User: The target is a 4Fe-4S ferredoxin-type domain-containing protein from Chloroflexota.

Target sequence: MEISGQRLMSENNGVFIRVDIEESLNEDTELCKLLVESCPVDIFALGDADELTTVAENLDECTLCDICTDAAPGQVQIVKLYRE

Starting antibody Fv, numbered sequentially along each chain: VH: QVQLQQSDAELVKPGASVKISCKASGYTSNYYLMHWVKQKPEQGLEWIGYIIVVYGIAKYNEKFKGKATLTADKSSSTAYMQLNSLTSEDSAVYFCKMNSRGYWGQGTTLTVSS VL: DIVMTQSQKFMSTSLGNRVSVTCKASQNVRKALAWFQQKPGQSPKTLIYSASNRASGVPDRFTGSGSGTDFTLTINNVQSEDLAEYFCQQEGSMPFTFGGGTKLEIK

The two are predicted to dock like this:
Amino acid sequence: MEISGQRLMSENNGVFIRVDIEESLNEDTELCKLLVESCPVDIFALGDADELTTVAENLDECTLCDICTDAAPGQVQIVKLYRE
Amino acid sequence: QVQLQQSDAELVKPGASVKISCKASGYTSNYYLMHWVKQKPEQGLEWIGYIIVVYGIAKYNEKFKGKATLTADKSSSTAYMQLNSLTSEDSAVYFCKMNSRGYWGQGTTLTVSS
Amino acid sequence: DIVMTQSQKFMSTSLGNRVSVTCKASQNVRKALAWFQQKPGQSPKTLIYSASNRASGVPDRFTGSGSGTDFTLTINNVQSEDLAEYFCQQEGSMPFTFGGGTKLEIK
Repeated sequence: MEISGQRLMSENNGVFIRVDIEESLNEDTELCKLLVESCPVDIFALGDADELTTVAENLDECTLCDICTDAAPGQVQIVKLYRE
Repeated sequence: QVQLQQSDAELVKPGASVKISCKASGYTSNYYLMHWVKQKPEQGLEWIGYIIVVYGIAKYNEKFKGKATLTADKSSSTAYMQLNSLTSEDSAVYFCKMNSRGYWGQGTTLTVSS
Repeated sequence: DIVMTQSQKFMSTSLGNRVSVTCKASQNVRKALAWFQQKPGQSPKTLIYSASNRASGVPDRFTGSGSGTDFTLTINNVQSEDLAEYFCQQEGSMPFTFGGGTKLEIK
């Protein structure tokens, strides 16, 4: 887990991408629900305590569509782990 | 139960503008995407864009930039689409849709006729 | 733009049969593919999201499959209320484009 001035909630690594989620996001349940309901490849889910989690088998289905980063600016980032 | 109620059908002249509304009821949050979709019988369905209602931030299909303007009033949970400089090519049924998985509005028929 | 092709514009079948509606993307959209049903005179209804996930309230006789560029909506045990047009839409890359539709008729 990388800490670079932000507190990351968990490791969310696929082969092709990493999802960086800012920890304070879990205080905003409605934003977490939006992220779950808006991802076209179903990367996000709510855990048992309504915390935002990722679905590991779906991480590399990310198409970089920008919906999640637009919906949670500065709180969700998609990091490419590969060169284009 | 969540319902999307769109404004009534419009008959307008070329060159005019129209503003179509989509009111969400039965949903207690402003945290949703409202997509807009155009349907013509011969051209099928076209995605126009979405607006993130809580922030008022919109993203557009490049084809519709300058034609469509998406706005929202989160106090009334209503999304709007304004269509400018209308021509007969804008005659269509326009739908709103909540999120990727969500409900569709009933559609608003726009007829542009001289 | 990613072109979504539904090569079957019309299909005809009988009650109880199995039919498959196909959709091909011009570029890899992974599993960012949705299916919609539109009955005559009605708005579309979401059937499938993320290629294979059934939306709430959709009967399990509707299944989605495929990934990447080739996708299939399968309707098992076709019922009279399945008379509709079926569209795919990719949600992987803006603009989120639709297929041209497939009209299902029941003999």

Every gain, loss or lack of change here, like every structure, is computed rather than measured.

The first variant pairs VH S100T with VL E91M. S100 grazes the target's E37 and S38, and E91 rests against its P40. What happens?

Advisor: It scores above the starting design and becomes the running best. T100 lies against S38 and hydrogen-bonds to its backbone, while M91 keeps the P40 contact. Methionine plausibly suits a proline on an acidic surface better than glutamate does, though either replacement could be responsible.

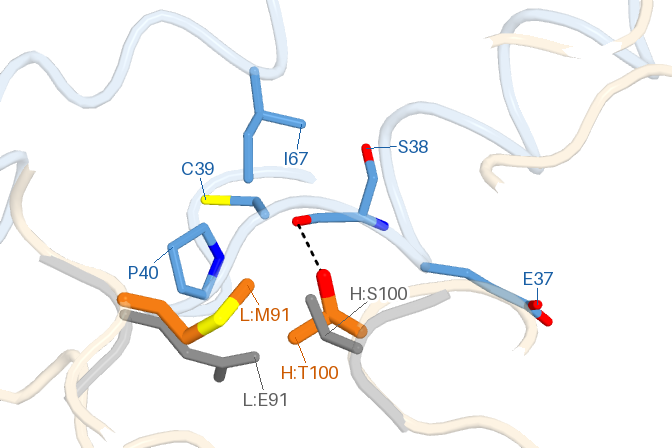
VH S100T and VL E91M near target E37, S38, P40 and I67, with old side chains gray, new ones orange and target residues blue. Here and below, any dashes link polar atoms that lie close in one sampled model; only those that persist from model to model count as bonds in the text.

User: What about VH S29D with VL A32G? S29 hydrogen-bonds to target E30, and A32 brushes P40, V41 and T63.

Advisor: This is a far poorer predicted binder, so it is dropped. D29 replaces the hydrogen bond with a negative charge beside E30, probably causing repulsion. G32 still brushes P40 and V41, but its added flexibility may also cost something.

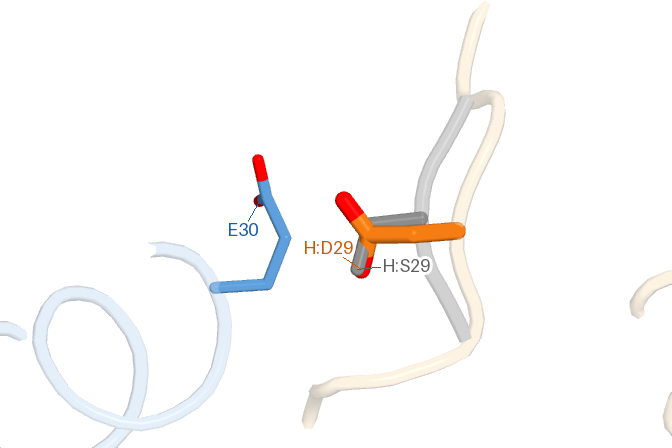
VH S29D beside target E30.

User: And VH V54Y alone? V54 has no consistent contact with the target.

Advisor: It is predicted to bind better and becomes the running best. Y54 makes no consistent contact either. VH Y50 and I57 settle against target D70, and VH Y31 against D28, while S29 loses its hydrogen bond. The benefit may be indirect; the contacts don't clearly explain it.

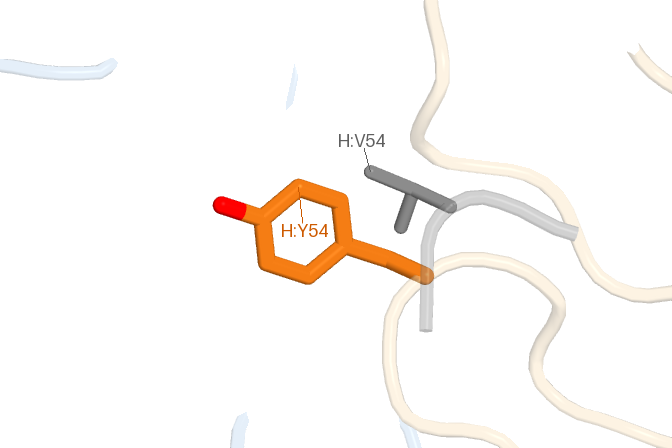
VH V54Y, with no target residue close enough to draw.

User: VL G92 hydrogen-bonds to target T63 through its own backbone. How does G92A fare?

Advisor: It scores level with the running best, so glycine stays. Alanine retains the bond and adds contact with T63, suggesting room for a methyl group but little reward.

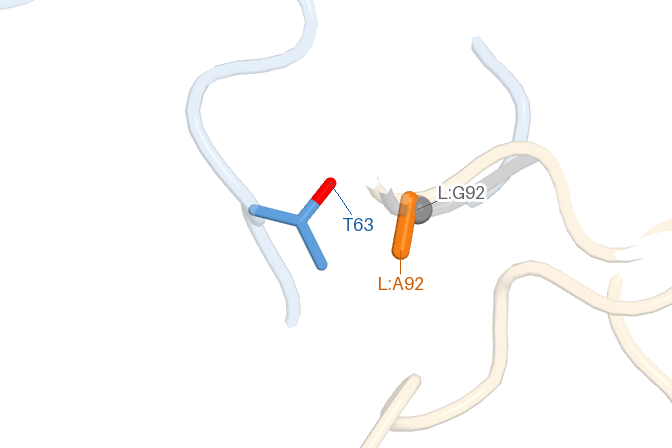
VL G92A beside target T63.

User: Take VH Y55R with VL K31N. Y55 leans on target P73. K31 touches V41 and hydrogen-bonds to N58 and, through its backbone, to E61.

Advisor: The pair scores below the running best and is set aside. R55 keeps P73 and bonds to the D70 backbone. N31 keeps V41 and E61 but loses N58. Removing a positive charge near E61 may hurt, although neither replacement is isolated.

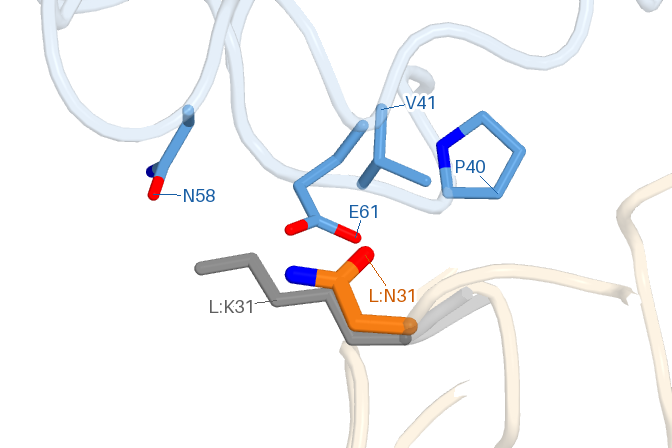
VL K31N among target P40, V41, N58 and E61.

User: What about VL G92T with VL F96Y? G92 has its T63 bond, and F96 lies against target C65 and I67.

Advisor: Predicted binding is much worse, and neither is kept. T92 touches T63 without the backbone bond, and Y96 only skims C65 and I67. A branched side chain may crowd the loop, or the tyrosine hydroxyl may suit that nonpolar patch poorly.

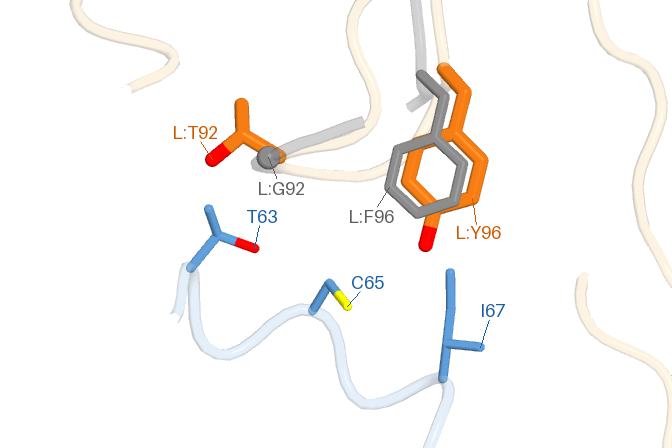
VL G92T and F96Y near target T63, C65 and I67.

User: Consider VH Y55M with VL M94R. Y55 contacts target P73, while M94 just reaches C65.

Advisor: This better predicted binder takes over as the running best. M55 preserves the P73 contact, and R94 forms a salt bridge with D70 and a hydrogen bond to the C65 backbone. VH Y54 now touches target L31 and L34 too. The new charge pair is an appealing explanation, but the replacements share the credit.

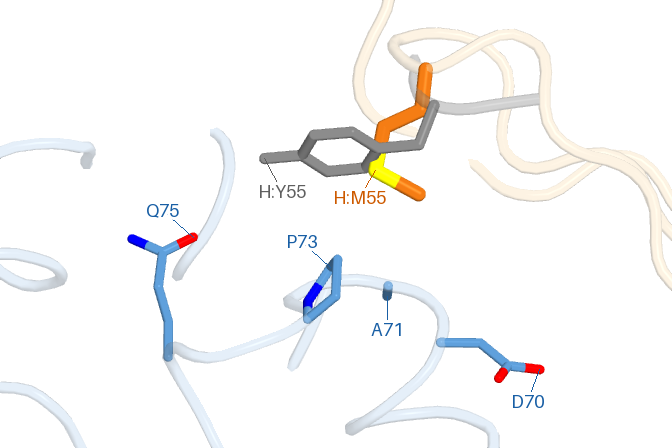
VH Y55M near target D70, A71, P73 and Q75.

User: On this background, what does VL G92A do to the glycine's bond with T63?

Advisor: The outcome is again essentially unchanged, and G92 remains. Alanine holds the bond and touches T63. Elsewhere, VH N99 gains a bond to E37 while VL R94 loses its bond to C65, changes that may offset each other.

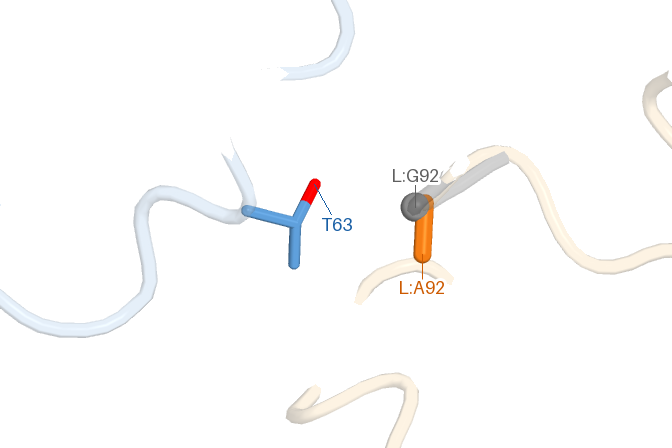
VL G92A next to target T63.

User: How about VH L33Y with VH Y54I? L33 lightly touches target L34, S38 and I67. Y54 covers L31 and L34 and bonds to the A71 backbone.

Advisor: The variant scores far below the running best and is discarded. The binder shifts on the target: Y33 now meets V41, N58 and E61, I54 only grazes E57, and VH Y50 leaves I67. Extra bulk at 33, loss of the ring at 54, or both may undo the original fit.

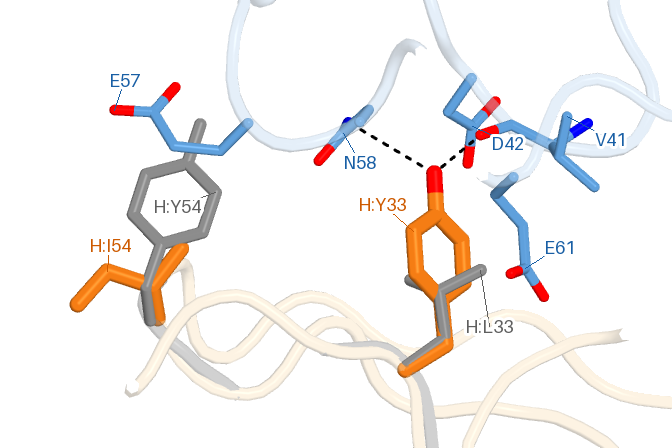
VH L33Y and Y54I, with the old binder laid onto the new pose, near target V41, D42, E57, N58 and E61.

User: VL A32 sits against target P40. What does A32S do?

Advisor: It makes no real difference to the prediction, so alanine is retained. Serine only brushes P40 and V41, which suggests that close contact here contributes little.

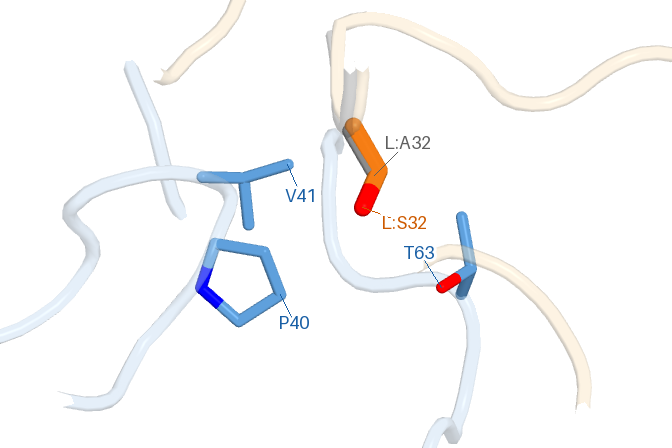
VL A32S near target P40, V41 and T63.

User: What of VH Y50N with VH R101T? Y50 contacts target I67 and hydrogen-bonds to D70. R101 forms salt bridges with E37 and D42 and bonds to the V36 backbone.

Advisor: It is predicted to bind far worse, leaving the running best in place. N50 loses consistent contact, and T101 scarcely reaches E37. Both seem too short for their partners, and threonine also lacks the charge, so either loss could dominate.

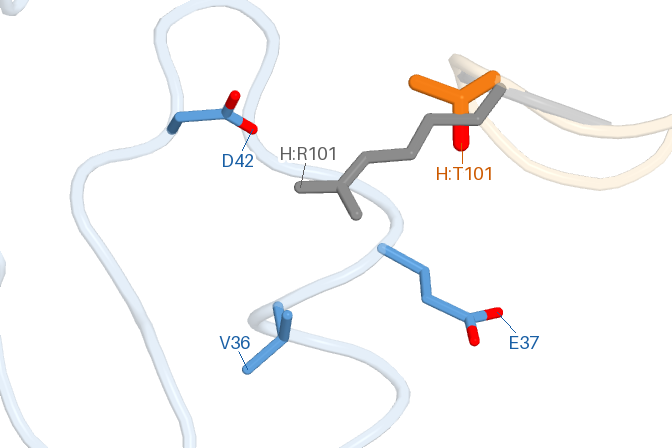
VH R101T near target V36, E37 and D42.

User: And VH R101K with VL R30Y? R101 holds V36, E37 and D42, while R30 lies along target E61 and T63 and bonds to the D60 backbone.

Advisor: This is a poorer predicted binder and is not carried forward. K101 keeps the V36 bond and D42 salt bridge but loses the bridge to E37. Y30 keeps E61 and T63 but loses D60. Arginine's broad, charged tip may matter at either site.

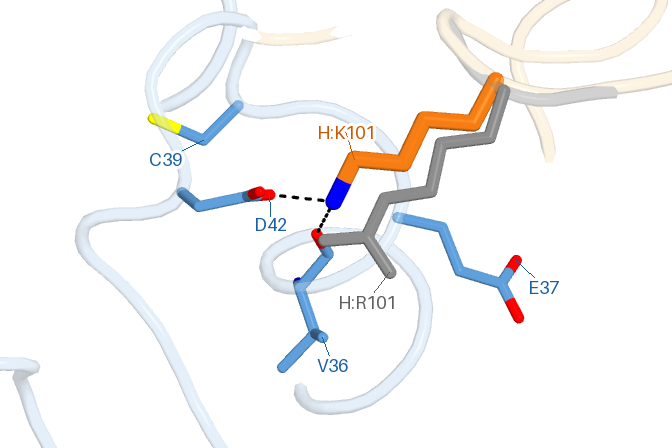
VH R101K near target V36, E37, C39 and D42.

User: Suppose VL R30I comes with VL G92R, changing the residues bonded to target D60 and T63.

Advisor: That falls far below the running best, and both are dropped. I30 touches E61 and T63 without bonding to D60. R92 retains the T63 bond, but VL K31 and R94 lose their bonds to E61 and C65. Lost charge at 30 or bulk at 92 could be unsettling these loops.

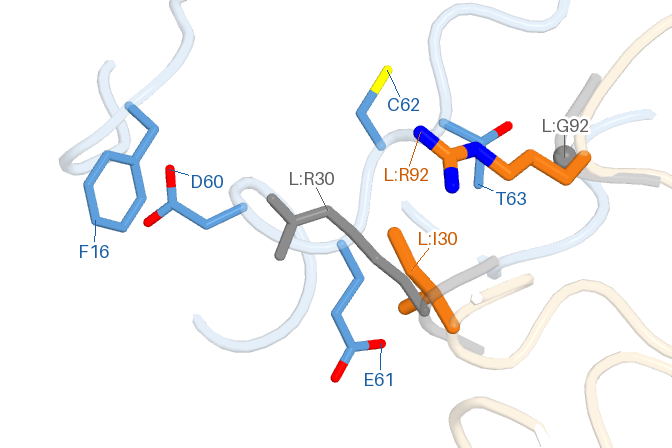
VL R30I and G92R near target F16, D60, E61, C62 and T63.

User: VH Y50F removes just the hydroxyl from the residue touching I67 and bonded to D70. What follows?

Advisor: Predicted binding holds about steady, and tyrosine stays. F50 keeps I67 and gives up the D70 bond, so the hydroxyl appears dispensable.

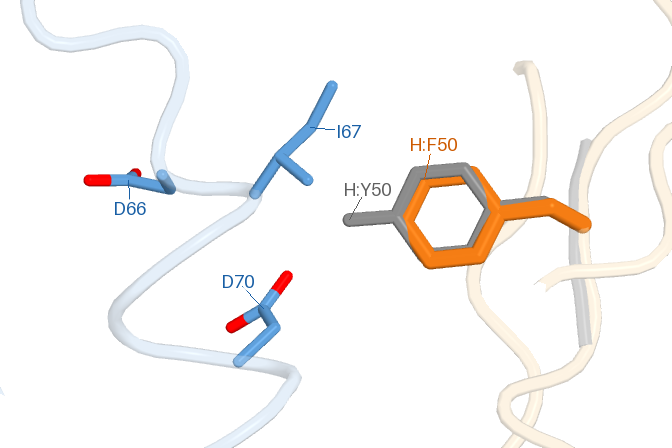
VH Y50F near target D66, I67 and D70.

User: What about VH Y50S, at that same I67 and D70 site, with VL Y49F? Y49 is a framework residue that grazes target D42.

Advisor: The pair is a much poorer predicted binder and is rejected. S50 has no consistent contact, VL F96 loses C65, and F49 still grazes D42. Losing the ring at 50 is the likelier cause, since phenylalanine is tolerated there and the asparagine variant also suffers, though both small residues come with another replacement.

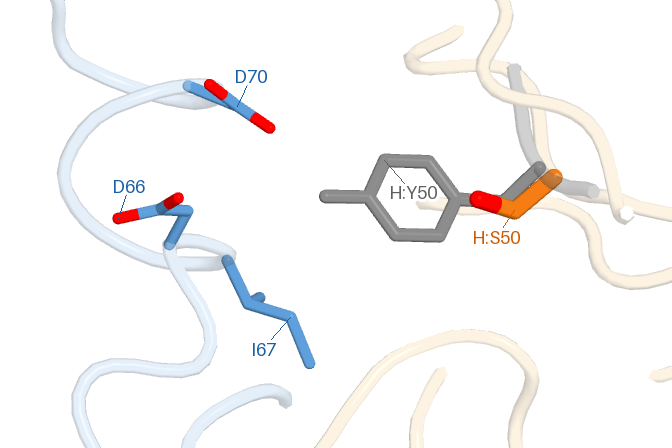
VH Y50S near target D66, I67 and D70.

User: Take VL Y49I with VL M91W. Y49 skims target D42, and M91 rests on P40.

Advisor: They score about even with the running best, which stands. I49 still skims D42, while W91 spans P40 and I67. VL A32 loses P40, and VH R101 moves its hydrogen bond from the V36 backbone to that of C39. The larger ring seems to fit, with no net gain.

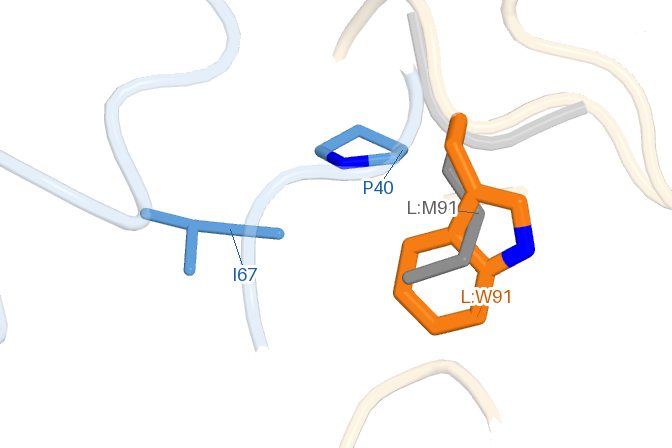
VL M91W near target P40 and I67.

User: How does VL N53H with VL G92S fare? N53 hydrogen-bonds to target D42, and G92 to T63.

Advisor: There is no appreciable change, and neither is adopted. H53 and S92 preserve those bonds and add contact with the same partners. VL R94 gains a salt bridge with D66, but VL K31 and S50 lose hydrogen bonds, perhaps cancelling any benefit.

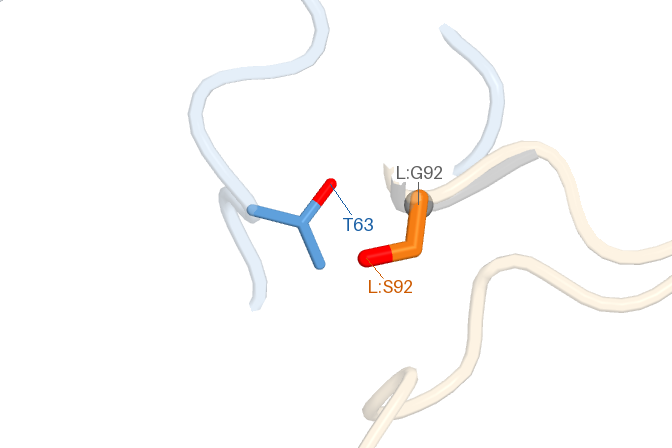
VL G92S beside target T63.

User: And VH V53T with VH M55R? V53 makes no consistent contact, and M55 touches target P73.

Advisor: The variant ties, roughly, so the running best is retained. T53 remains out of contact, while R55 keeps P73 and bonds to the D70 backbone. Arginine thus seems tolerable at 55, pointing tentatively to VL K31N as the earlier liability, although the backgrounds differ.

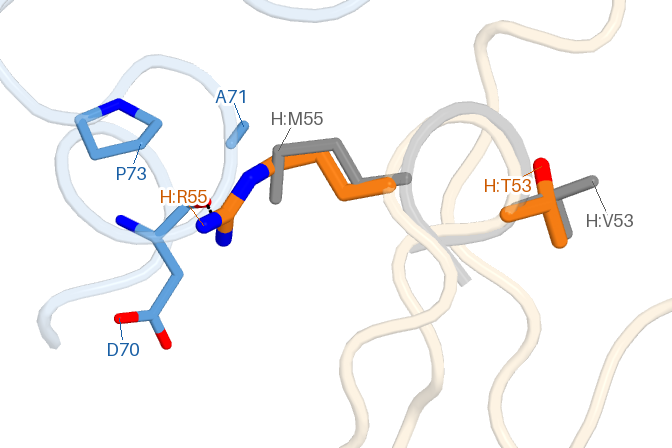
VH M55R and V53T near target D70, A71 and P73.

User: Which design is best overall, and what does this target want?

Advisor: The best carries VH V54Y, Y55M and S100T with VL E91M and M94R. It is predicted to bind far better than the start, with a confidently modelled interface.

Its sequences are: VH: QVQLQQSDAELVKPGASVKISCKASGYTSNYYLMHWVKQKPEQGLEWIGYIIVYMGIAKYNEKFKGKATLTADKSSSTAYMQLNSLTSEDSAVYFCKMNTRGYWGQGTTLTVSS VL: DIVMTQSQKFMSTSLGNRVSVTCKASQNVRKALAWFQQKPGQSPKTLIYSASNRASGVPDRFTGSGSGTDFTLTINNVQSEDLAEYFCQQMGSRPFTFGGGTKLEIK

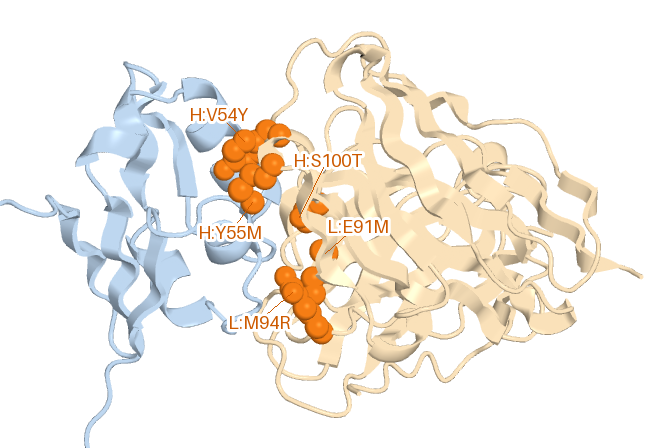
The final complex, with the target pale blue, the binder pale orange and side chains that differ from the start as orange spheres.

The predictions favor positive side chains facing the target's acidic patches: arginine at VH 101 for E37 and D42, arginine at VL 94 for D70, and VL R30 and K31 around D60 and E61. They also favor covering its nonpolar spots, with an aromatic ring at VH 50 and phenylalanine at VL 96 by I67, tyrosine at VH 54 by L31 and L34, and methionine or tryptophan at VL 91 on P40. Threonine suits VH 100 beside S38, while VH 55 accepts several long side chains against P73.

At VL 92, glycine, alanine and serine all preserve the T63 bond, whereas variants with larger residues fare badly. The predictions also argue against an acid facing E30, a small residue at VH 50, extra bulk at VH 33 and removal of the positive charges, although these warnings all rest on paired replacements.